# Tuning an antibody Fv against a bacterial nuclear transport factor 2 family protein

Target sequence: MNAPEATAIEEMLQDYFDVLYTQNMDLFDRVFHPSAVLYSAQDGVVVVRPREEYRELMRARRSPEQNRAPRNDAVLTIDTLSPEMAMAKVRLRLNDNIMVDYLNLLLVEGHWMIVAKLYHREGTAPDVR

Starting Fv: VH: QVQLVQSGAEVKKPGSSVKVSCKASGYTSNLRQIHWVRQAPGQGLEWMGIILTTLRLTYYNQRFKGRVTITADESTSTAYMELSSLRSEDTAVYYCARPRKFGEGLEYWGQGTLVTVSS VL: DIVMTQTPLSLSVTPGQPASISCRSSQSLLSSRGYTALHWYLQKPGQSPQLLIYKASNRASGVPDRFSGSGSGTDFTLKISRVEAEDVGVYYCMQLVQDPFTFGQGTKLEIK

This is the structural model for those sequences.
């Protein structure tokens, strides 16, 4: 993996943060693979959300950008197994929530895409208003 | 707004090594991606290498691969460039630089560190 | 390595007149991400380089609109619509598409 190829993973993660902030659905489609599934554990139950359900949830709600919410995006870890497979741990502010995501990434036809997301609310963001 | 502050000027003898530091500060002080670029007196800019701190990957211009080592310490937000087996031709100003966003050009530059190699 | 060739290597401009600097690359600068990884810098006398234009045509923060960039593939141009005294320095193009990353030789702009 050369320097531009390595930077492409970071650029895709930058796009991911932009998707969450702006809720640009065209950008969403470039970042999330059609087969992607999101998972979390809530009150001892695994919540399973296929990409299309998540897409509709995001499309239907008011974006953090519309709320003029602060951003706090960080890539904590990127682990590359091969030129085609990686994982990332990221931390971000989603309105009043601090979220940590574990993202499984595959290179699909020259584009890094999310195929699985595990997410967890780490805490409440401080009120900046 | 990110500021990159480099270590001070150095005078070195041929055959020795130099280690230049580059400390990031400001709103986003994470290093993320730090390039090293040098400029010999009266000459143009020459890319030396890059460190991708989150990926823990480092890439070097082949012209310097055997002599340059780039490292980073995220706990102090500081990147380092060490050039060994110095020659008079290594006399230059050494810059660290970083993009604002990945995929963009190098928006943030250190003030430069003059390294003079003389016998 | 991708060779970056700038023309002219120097130019002398009367204040208020336009200036144009060409940069040619030995290979396409279209990145795998779909953008052109060609960037322009100005190095004023005694200063570090400063980013003027990124991705061929986008002005960096704080850069006056008299600066514009254009081009695609292997041919790129930086234009200054009305040169001012503060524009004196050396202009560099840089490619970030293939390591090792490379700069043009520089174009020195002087005021007459």
């Amino acid at each position: 993996m050369n320097a531009p190829e390595a930077t492409a993973i970071e650029e895709m993660l930058q796009d991911y943060f932009d998707v969450l902030y702006t809720q640009n659905m065209d950008l969403f489609d470039r970042v999330f693979h059609p087969s992607a599934v999101l998972y979390s554990a809530q009150d001892g139950v695994v919540v399973v959300r296929p990409r299309e359900e998540y897409r509709e949830l995001m499309r239907a709600r008011r974006s953090p950008e519309q709320n003029r919410a602060p951003r706090n995006d960080a890539v904590l870890t990127i682990d590359t197994l091969s030129p085609e497979m990686a994982m990332a741990k990221v931390r971000l502010r989603l309105n009043d929530n601090i979220m940590v995501d574990y993202l499984n990434l595959l290179l699909v036809e020259g584009h890094w895409m999310i195929v699985a997301k595990l997410y967890h609310r780490e805490g409440t963001a401080p009120d900046v208003r | 707004q990110v500021q990159l502050v480099q270590s001070g000027a150095e005078v070195k003898k041929p055959g020795s090594s130099v280690k230049v530091s580059c400390k990031a500060s400001g709103y986003t002080s994470n290093l993320r991606q730090i390039h090293w670029v040098r400029q010999a007196p009266g000459q143009g800019l020459e890319w030396m290498g890059i460190i991708l701190t989150t990926l823990r990957l480092t890439y070097y211009n082949q012209r310097f691969k055997g002599r340059v080592t780039i490292t980073a310490d995220e706990s102090t937000s500081t990147a380092y460039m060490e050039l060994s087996s110095l020659r008079s031709e290594d006399t230059a100003v050494y810059y660290c630089a970083r993009p604002r966003k990945f995929g963009e050009g190098l928006e943030y530059w250190g003030q430069g560190t003059l390294v003079t190699v003389s016998s | 390595d991708i060779v970056m060739t700038q023309t002219p290597l120097s130019l002398s401009v009367t204040p208020g007149q336009p200036a144009s600097i060409s940069c040619r690359s030995s290979q396409s600068l279209l990145s795998s991400r779909g953008y052109t990884a060609l960037h322009w810098y100005l190095q004023k006398p005694g200063q570090s380089p400063q980013l003027l234009i990124y991705k061929a045509s986008n002005r960096a923060s704080g850069v006056p609109d008299r600066f514009s960039g254009s081009g695609s593939g292997t041919d790129f141009t930086l234009k200054i619509s009305r040169v001012e005294a503060e524009d004196v320095g050396v202009y560099y193009c840089m490619q970030l598409v293939q390591d090792p990353f490379t700069f043009g030789q520089g174009t020195k702009l002087e005021i007459k």

The site lay mainly along the target's N-terminal helix, which offered small side chains at Ala3, Pro4, Ala6, Thr7 and Ala8, then a polar, acidic stretch at Glu10, Glu11, Gln14 and Asp15. The starting Fv also reached Val75, Thr77 and Ile78 nearby.

Binder residues below carry VH or VL, and unprefixed residues are the target's. Numbering runs sequentially along each chain and follows no antibody scheme. All structures and binding effects here were computed, not measured.

## Round 1: VH T54I, VH Y59V and VL R33Y

Following these changes, the target was predicted to be bound worse than by the parent (the best design so far, here the starting Fv).

VH Val59 lost the tyrosine's hydrogen bond to the Met1 backbone. VL Tyr33 traded salt bridges with Glu11 and Asp15 for contacts with Leu107, Gly110 and Trp112. The Fv shifted, and VH Ile54 settled against Glu10 and Gln14. No single change could be blamed from this round alone.

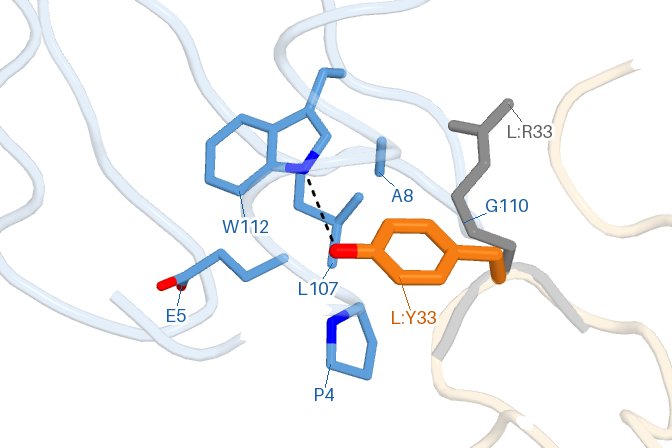
VL R33Y near Ala8, Leu107 and Trp112, with the parent overlaid on the new pose, the old side chain gray, the new one orange and target residues blue. The close-ups each come from a single predicted structure, whose polar contacts are dashed; the text follows the consensus of the predictions, so the two can differ.

## Round 2: VH K101Q

Following VH K101Q, the modelled complex was far less stable.

VH Lys101 had rested against Gln14, whereas the glutamine variant could not be placed reliably. Positive charge probably mattered beside this acidic helix.

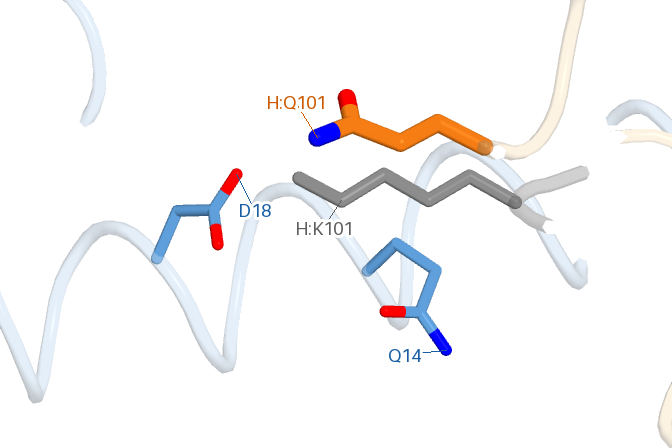
VH K101Q with Gln14 and Asp18.

## Round 3: VH F102Y, VL Y35N and VL F101P

This trio sent predicted binding sharply down versus the parent.

No dependable pose emerged. Previously, VH Phe102 had covered Thr7, Glu10, Glu11 and Gln14, VL Tyr35 had hydrogen-bonded to Glu11, and VL Phe101 had met Ala3 and Pro4. Altering all three aromatics may have disturbed too much packing.

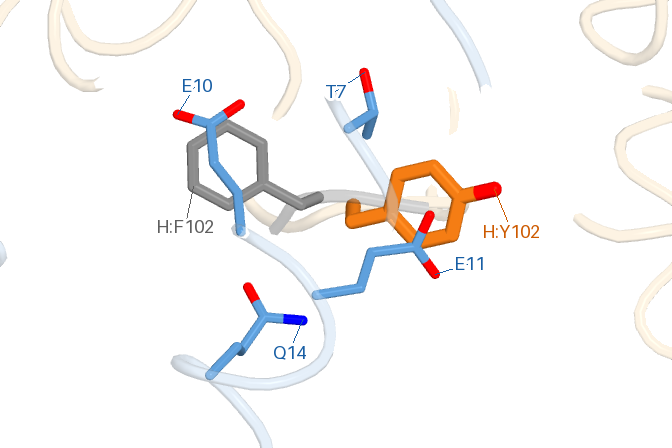
VH F102Y overlaid on the parent's pose, beside Thr7, Glu10, Glu11 and Gln14.

## Round 4: VH K101R

The VH K101R variant was expected to bind more tightly than the parent, and it was carried forward.

Arginine kept the Gln14 contact and added a salt bridge to Asp18. That pairing apparently outweighed the like charge of nearby Arg71 and some lost packing at Ala3 and Thr7. Together with round 2, this suggested a preference for a long, positive side chain.

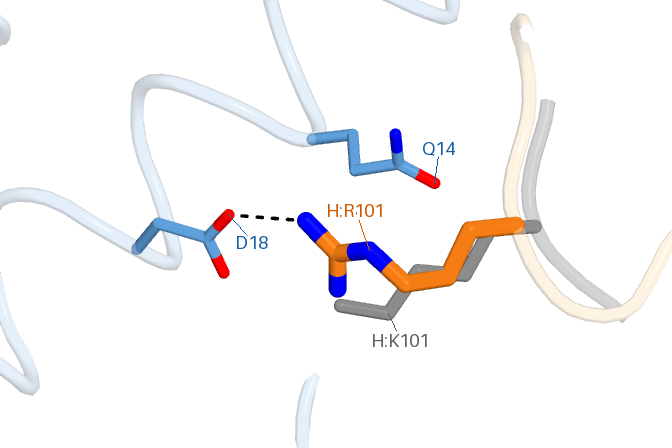
VH K101R with Gln14 and Asp18.

## Round 5: VL F101Y

With VL F101Y, the target was predicted to be bound about as well as by the parent, which stayed in place.

Phenylalanine had leaned on Pro4, while tyrosine only grazed Ala3 and Pro4. The added hydroxyl seemed to offer little.

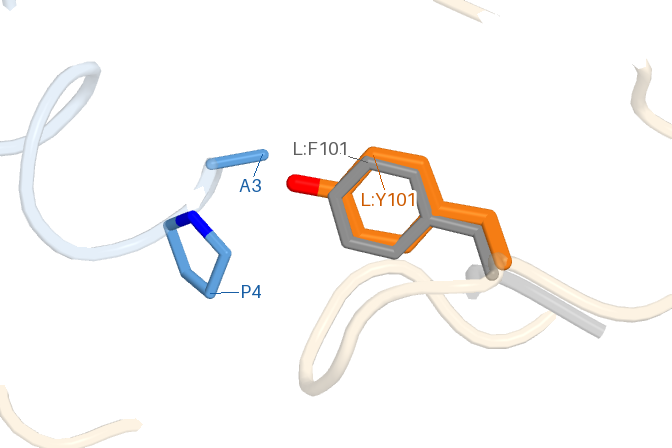
VL F101Y beside Ala3 and Pro4.

## Round 6: VH L52F, VH F102Y and VL Y35F

After these changes, the computed complex was much less stable.

VL Phe35 lacked the hydroxyl that had bonded to Glu11. However, VH Phe52 extended its contacts to Ala3 and Glu10, VH Tyr102 kept the phenylalanine's partners, and hydrogen bonds appeared elsewhere. The contacts did not explain so large a drop.

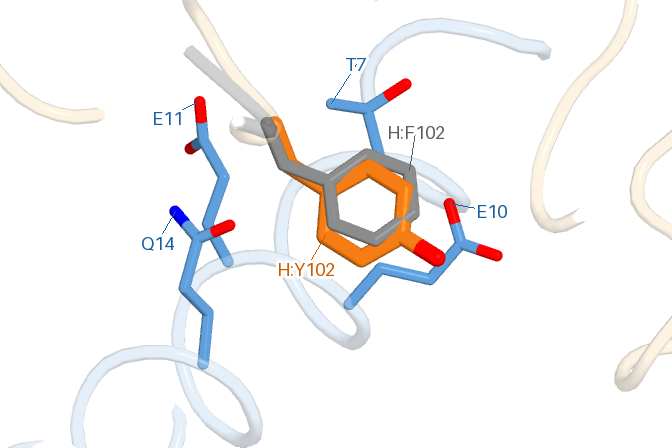
VH F102Y with Thr7, Glu10, Glu11 and Gln14.

## Round 7: VH L55I, VH Y59D and VL R33Y

With these changes on the binder, predicted binding fell far below the parent's.

The variant had no trustworthy pose. In the parent, VH Leu55 had touched Ala6, Glu10 and Ile78, VH Tyr59 had held the N-terminus, and VL Arg33 had paired with Glu11 and Asp15. Making the Fv more negative plausibly suited this acidic site poorly.

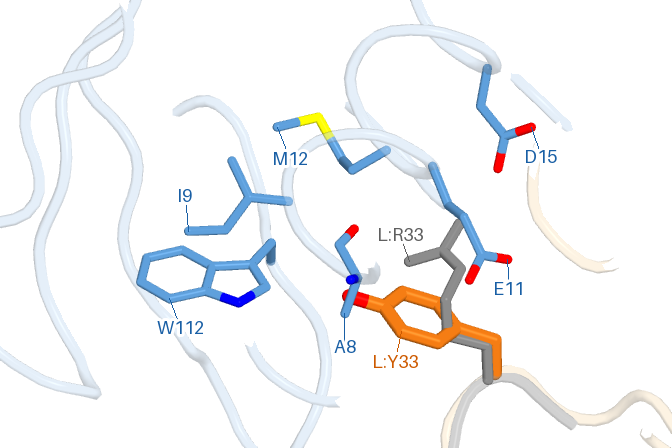
VL R33Y overlaid on the parent's pose, near Ala8, Glu11, Met12 and Asp15.

## Round 8: VH Q33A, VL S32G and VL D99E

This variant was expected to bind more tightly than the parent, and it replaced it.

VL Glu99 retained the Ala3 contact, reached Asn2 and hydrogen-bonded to the Ala3 backbone, perhaps thanks to its extra methylene. The other two positions had scarcely met the target. Elsewhere, VH Arg32 gained a salt bridge to Glu10 while CDR-H2 lost some packing. The credit belonged to the set.

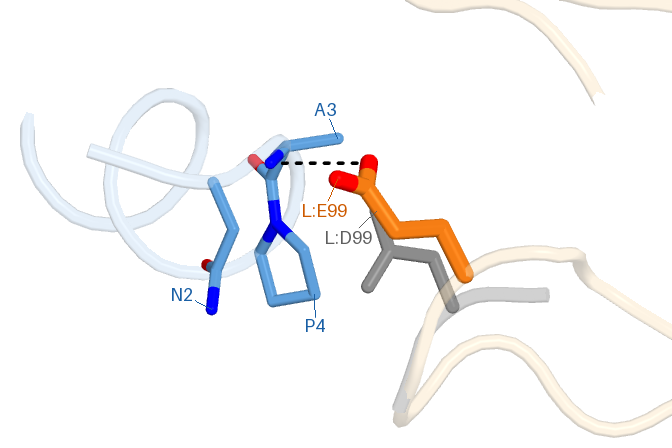
VL D99E with Asn2, Ala3 and Pro4.

## Round 9: VH L52I, VH L57K and VH F102Y

Following these changes, the target was predicted to be bound less well than by the parent.

VH Ile52 only brushed Thr7, where leucine had packed, and VH Lys57 remained peripheral. VH Tyr102 added a Glu11 contact, but the salt bridge from VH Arg32 to Glu10 disappeared. The losses may have outweighed new hydrogen bonds from VH Thr54.

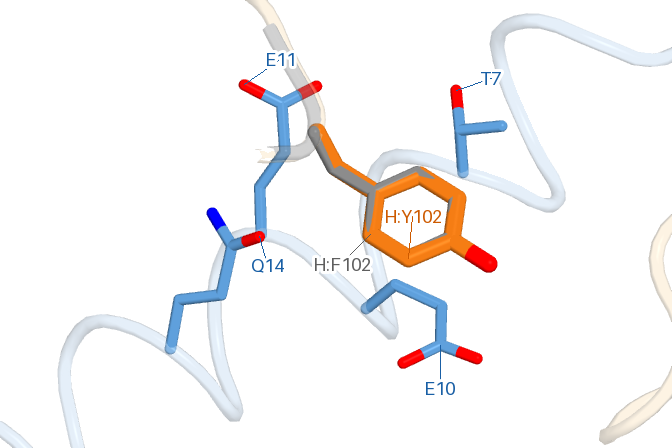
VH F102Y beside Thr7, Glu10, Glu11 and Gln14.

## Round 10: VH T54L, VL R33Y and VL F101Y

With these changes, the modelled complex was more stable, and the variant became the parent.

The Fv shifted. VH Leu54 gave up threonine's contacts with Thr77 and Ile78, lay against hydrophobic Leu13, Phe17 and Val75 as well as Glu10 and Gln14, and bonded to Glu10 through its backbone. VL Tyr33 packed against Ala8, Leu107, Gly110 and Trp112, hydrogen-bonding to the last. VL Tyr101 stayed on Pro4.

The salt bridges from VL Arg33 were gone, but VH Arg101 now paired with Glu11 and Asp15. That handover may help explain why VL R33Y appeared in a gain here and a loss in round 1, though the accompanying changes differed too.

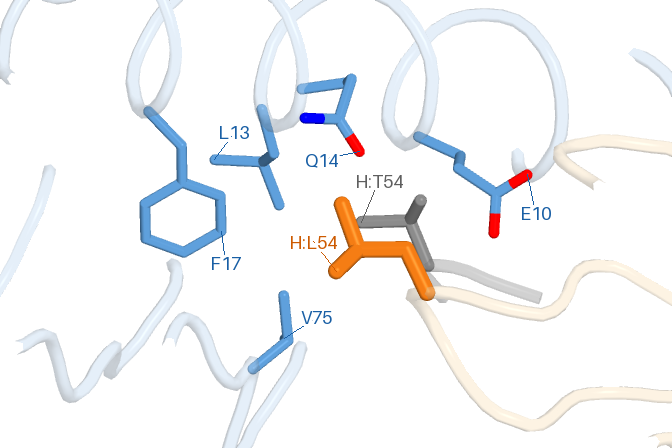
VH T54L with the parent overlaid on the new pose, among Glu10, Leu13, Gln14, Phe17 and Val75.

## Round 11: VH Y59V

VH Y59V alone brought predicted binding down versus the parent.

Tyrosine had spanned Asn2, Ala3 and Ala6 and hydrogen-bonded to the Met1 backbone. Valine touched only Ala3, so the ring's reach and hydroxyl probably mattered.

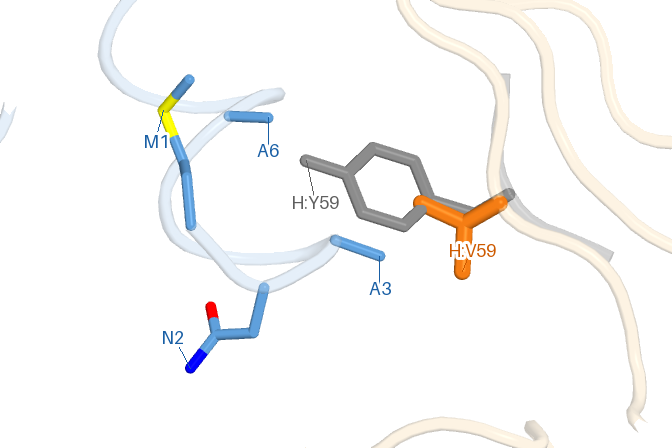
VH Y59V with Met1, Asn2, Ala3 and Ala6.

## Round 12: VH Y59D, VH R101Q and VH F102Y

This variant was expected to bind far more weakly than the parent.

It could not be positioned with confidence. The changes removed the tyrosine bonded to Met1 and the charge paired with Glu11 and Asp15, and modified the ring lying on the helix. The first two losses echoed rounds 11 and 2.

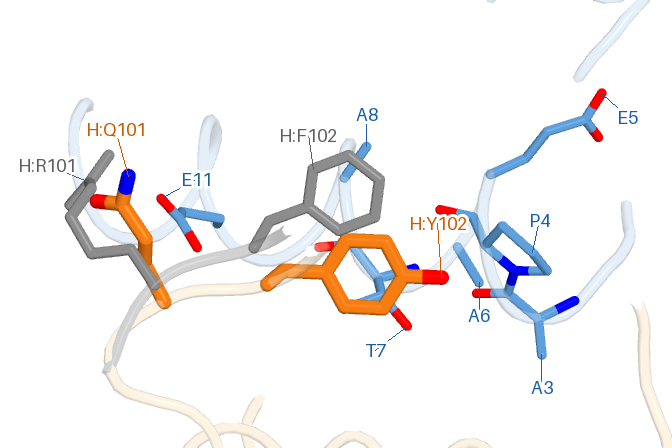
VH F102Y and VH R101Q overlaid on the parent's pose, near Pro4, Thr7, Ala8 and Glu11.

## Round 13: VH L52T, VH T53L and VH F102K

Following these changes, the target was predicted to be bound far worse than by the parent.

VH Lys102 kept the backbone bond to Glu11 but packed only against Ala8, whereas phenylalanine had also covered Pro4, Thr7 and Glu11. VH Thr52 lost Thr7, and VH Leu53 preserved the backbone bond to Glu10. Reduced packing was the likely cost, despite the added positive charge.

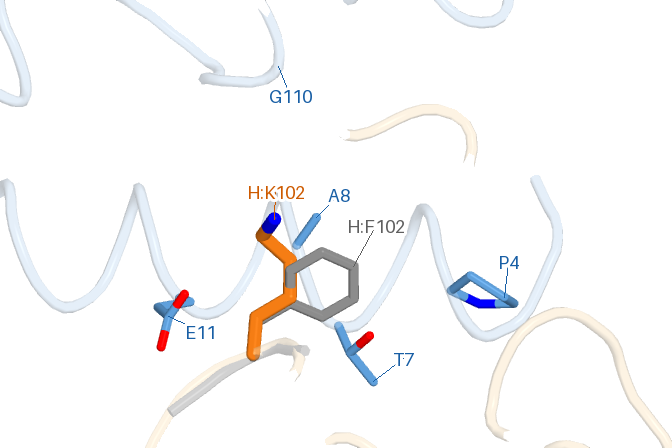
VH F102K with Pro4, Thr7, Ala8 and Glu11.

## Round 14: VH L52Y, VH L54N and VH F102N

After these changes, the computed complex was far less stable.

No reliable pose was found. VH Leu52 had sat against Ala6, Thr7 and Glu10, while VH Leu54 and VH Phe102 had covered largely nonpolar patches. Small, polar asparagines were presumably poor substitutes for those two.

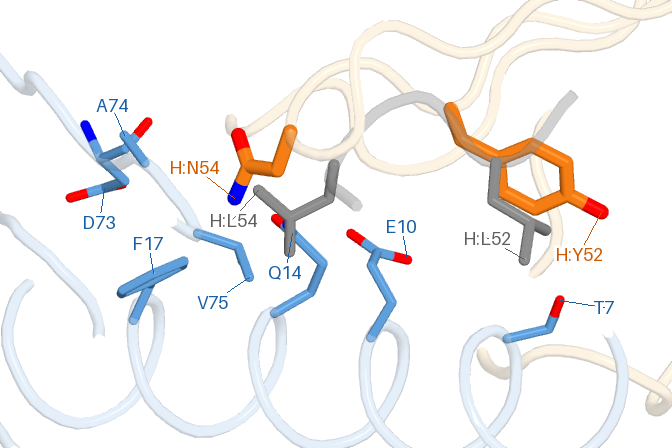
VH L54N and VH L52Y near Thr7, Glu10, Gln14, Phe17 and Val75.

## The resulting design

The best design came from round 10 and was predicted to bind far better than the start, with a confidently modelled interface. It carried VH Q33A, T54L and K101R, plus VL S32G, R33Y, D99E and F101Y.

Final Fv: VH: QVQLVQSGAEVKKPGSSVKVSCKASGYTSNLRAIHWVRQAPGQGLEWMGIILTLLRLTYYNQRFKGRVTITADESTSTAYMELSSLRSEDTAVYYCARPRRFGEGLEYWGQGTLVTVSS VL: DIVMTQTPLSLSVTPGQPASISCRSSQSLLSGYGYTALHWYLQKPGQSPQLLIYKASNRASGVPDRFSGSGSGTDFTLKISRVEAEDVGVYYCMQLVQEPYTFGQGTKLEIK

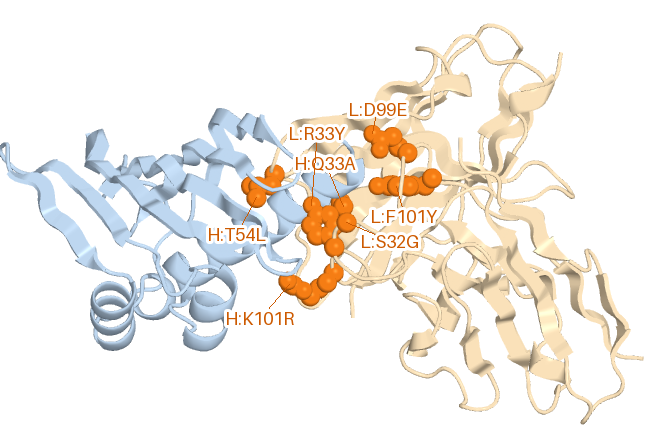
The whole final complex, with the target pale blue, the binder pale orange and side chains that differ from the start as orange spheres.

## What this target wants

The predictions favored arginine at VH 101 facing the helix's acidic residues, and tyrosine at VH 59 holding the N-terminus. Both had support from single changes. As parts of combinations, they favored leucine at VH 54 against Leu13, Phe17 and Val75, tyrosine at VL 33 beside Trp112, and glutamate at VL 99 reaching the Ala3 backbone. VL 101 accepted phenylalanine or tyrosine.

VH Leu52 and VH Phe102 supplied nonpolar packing along the helix, while the CDR-H2 and CDR-H3 backbones bonded to Glu10 and Glu11. Every variant replacing either residue fared worse, although neither was changed alone. The predictions argued against neutralizing VH 101 or shrinking VH 59 and, less directly, against polar replacements at VH 52, VH 54 and VH 102.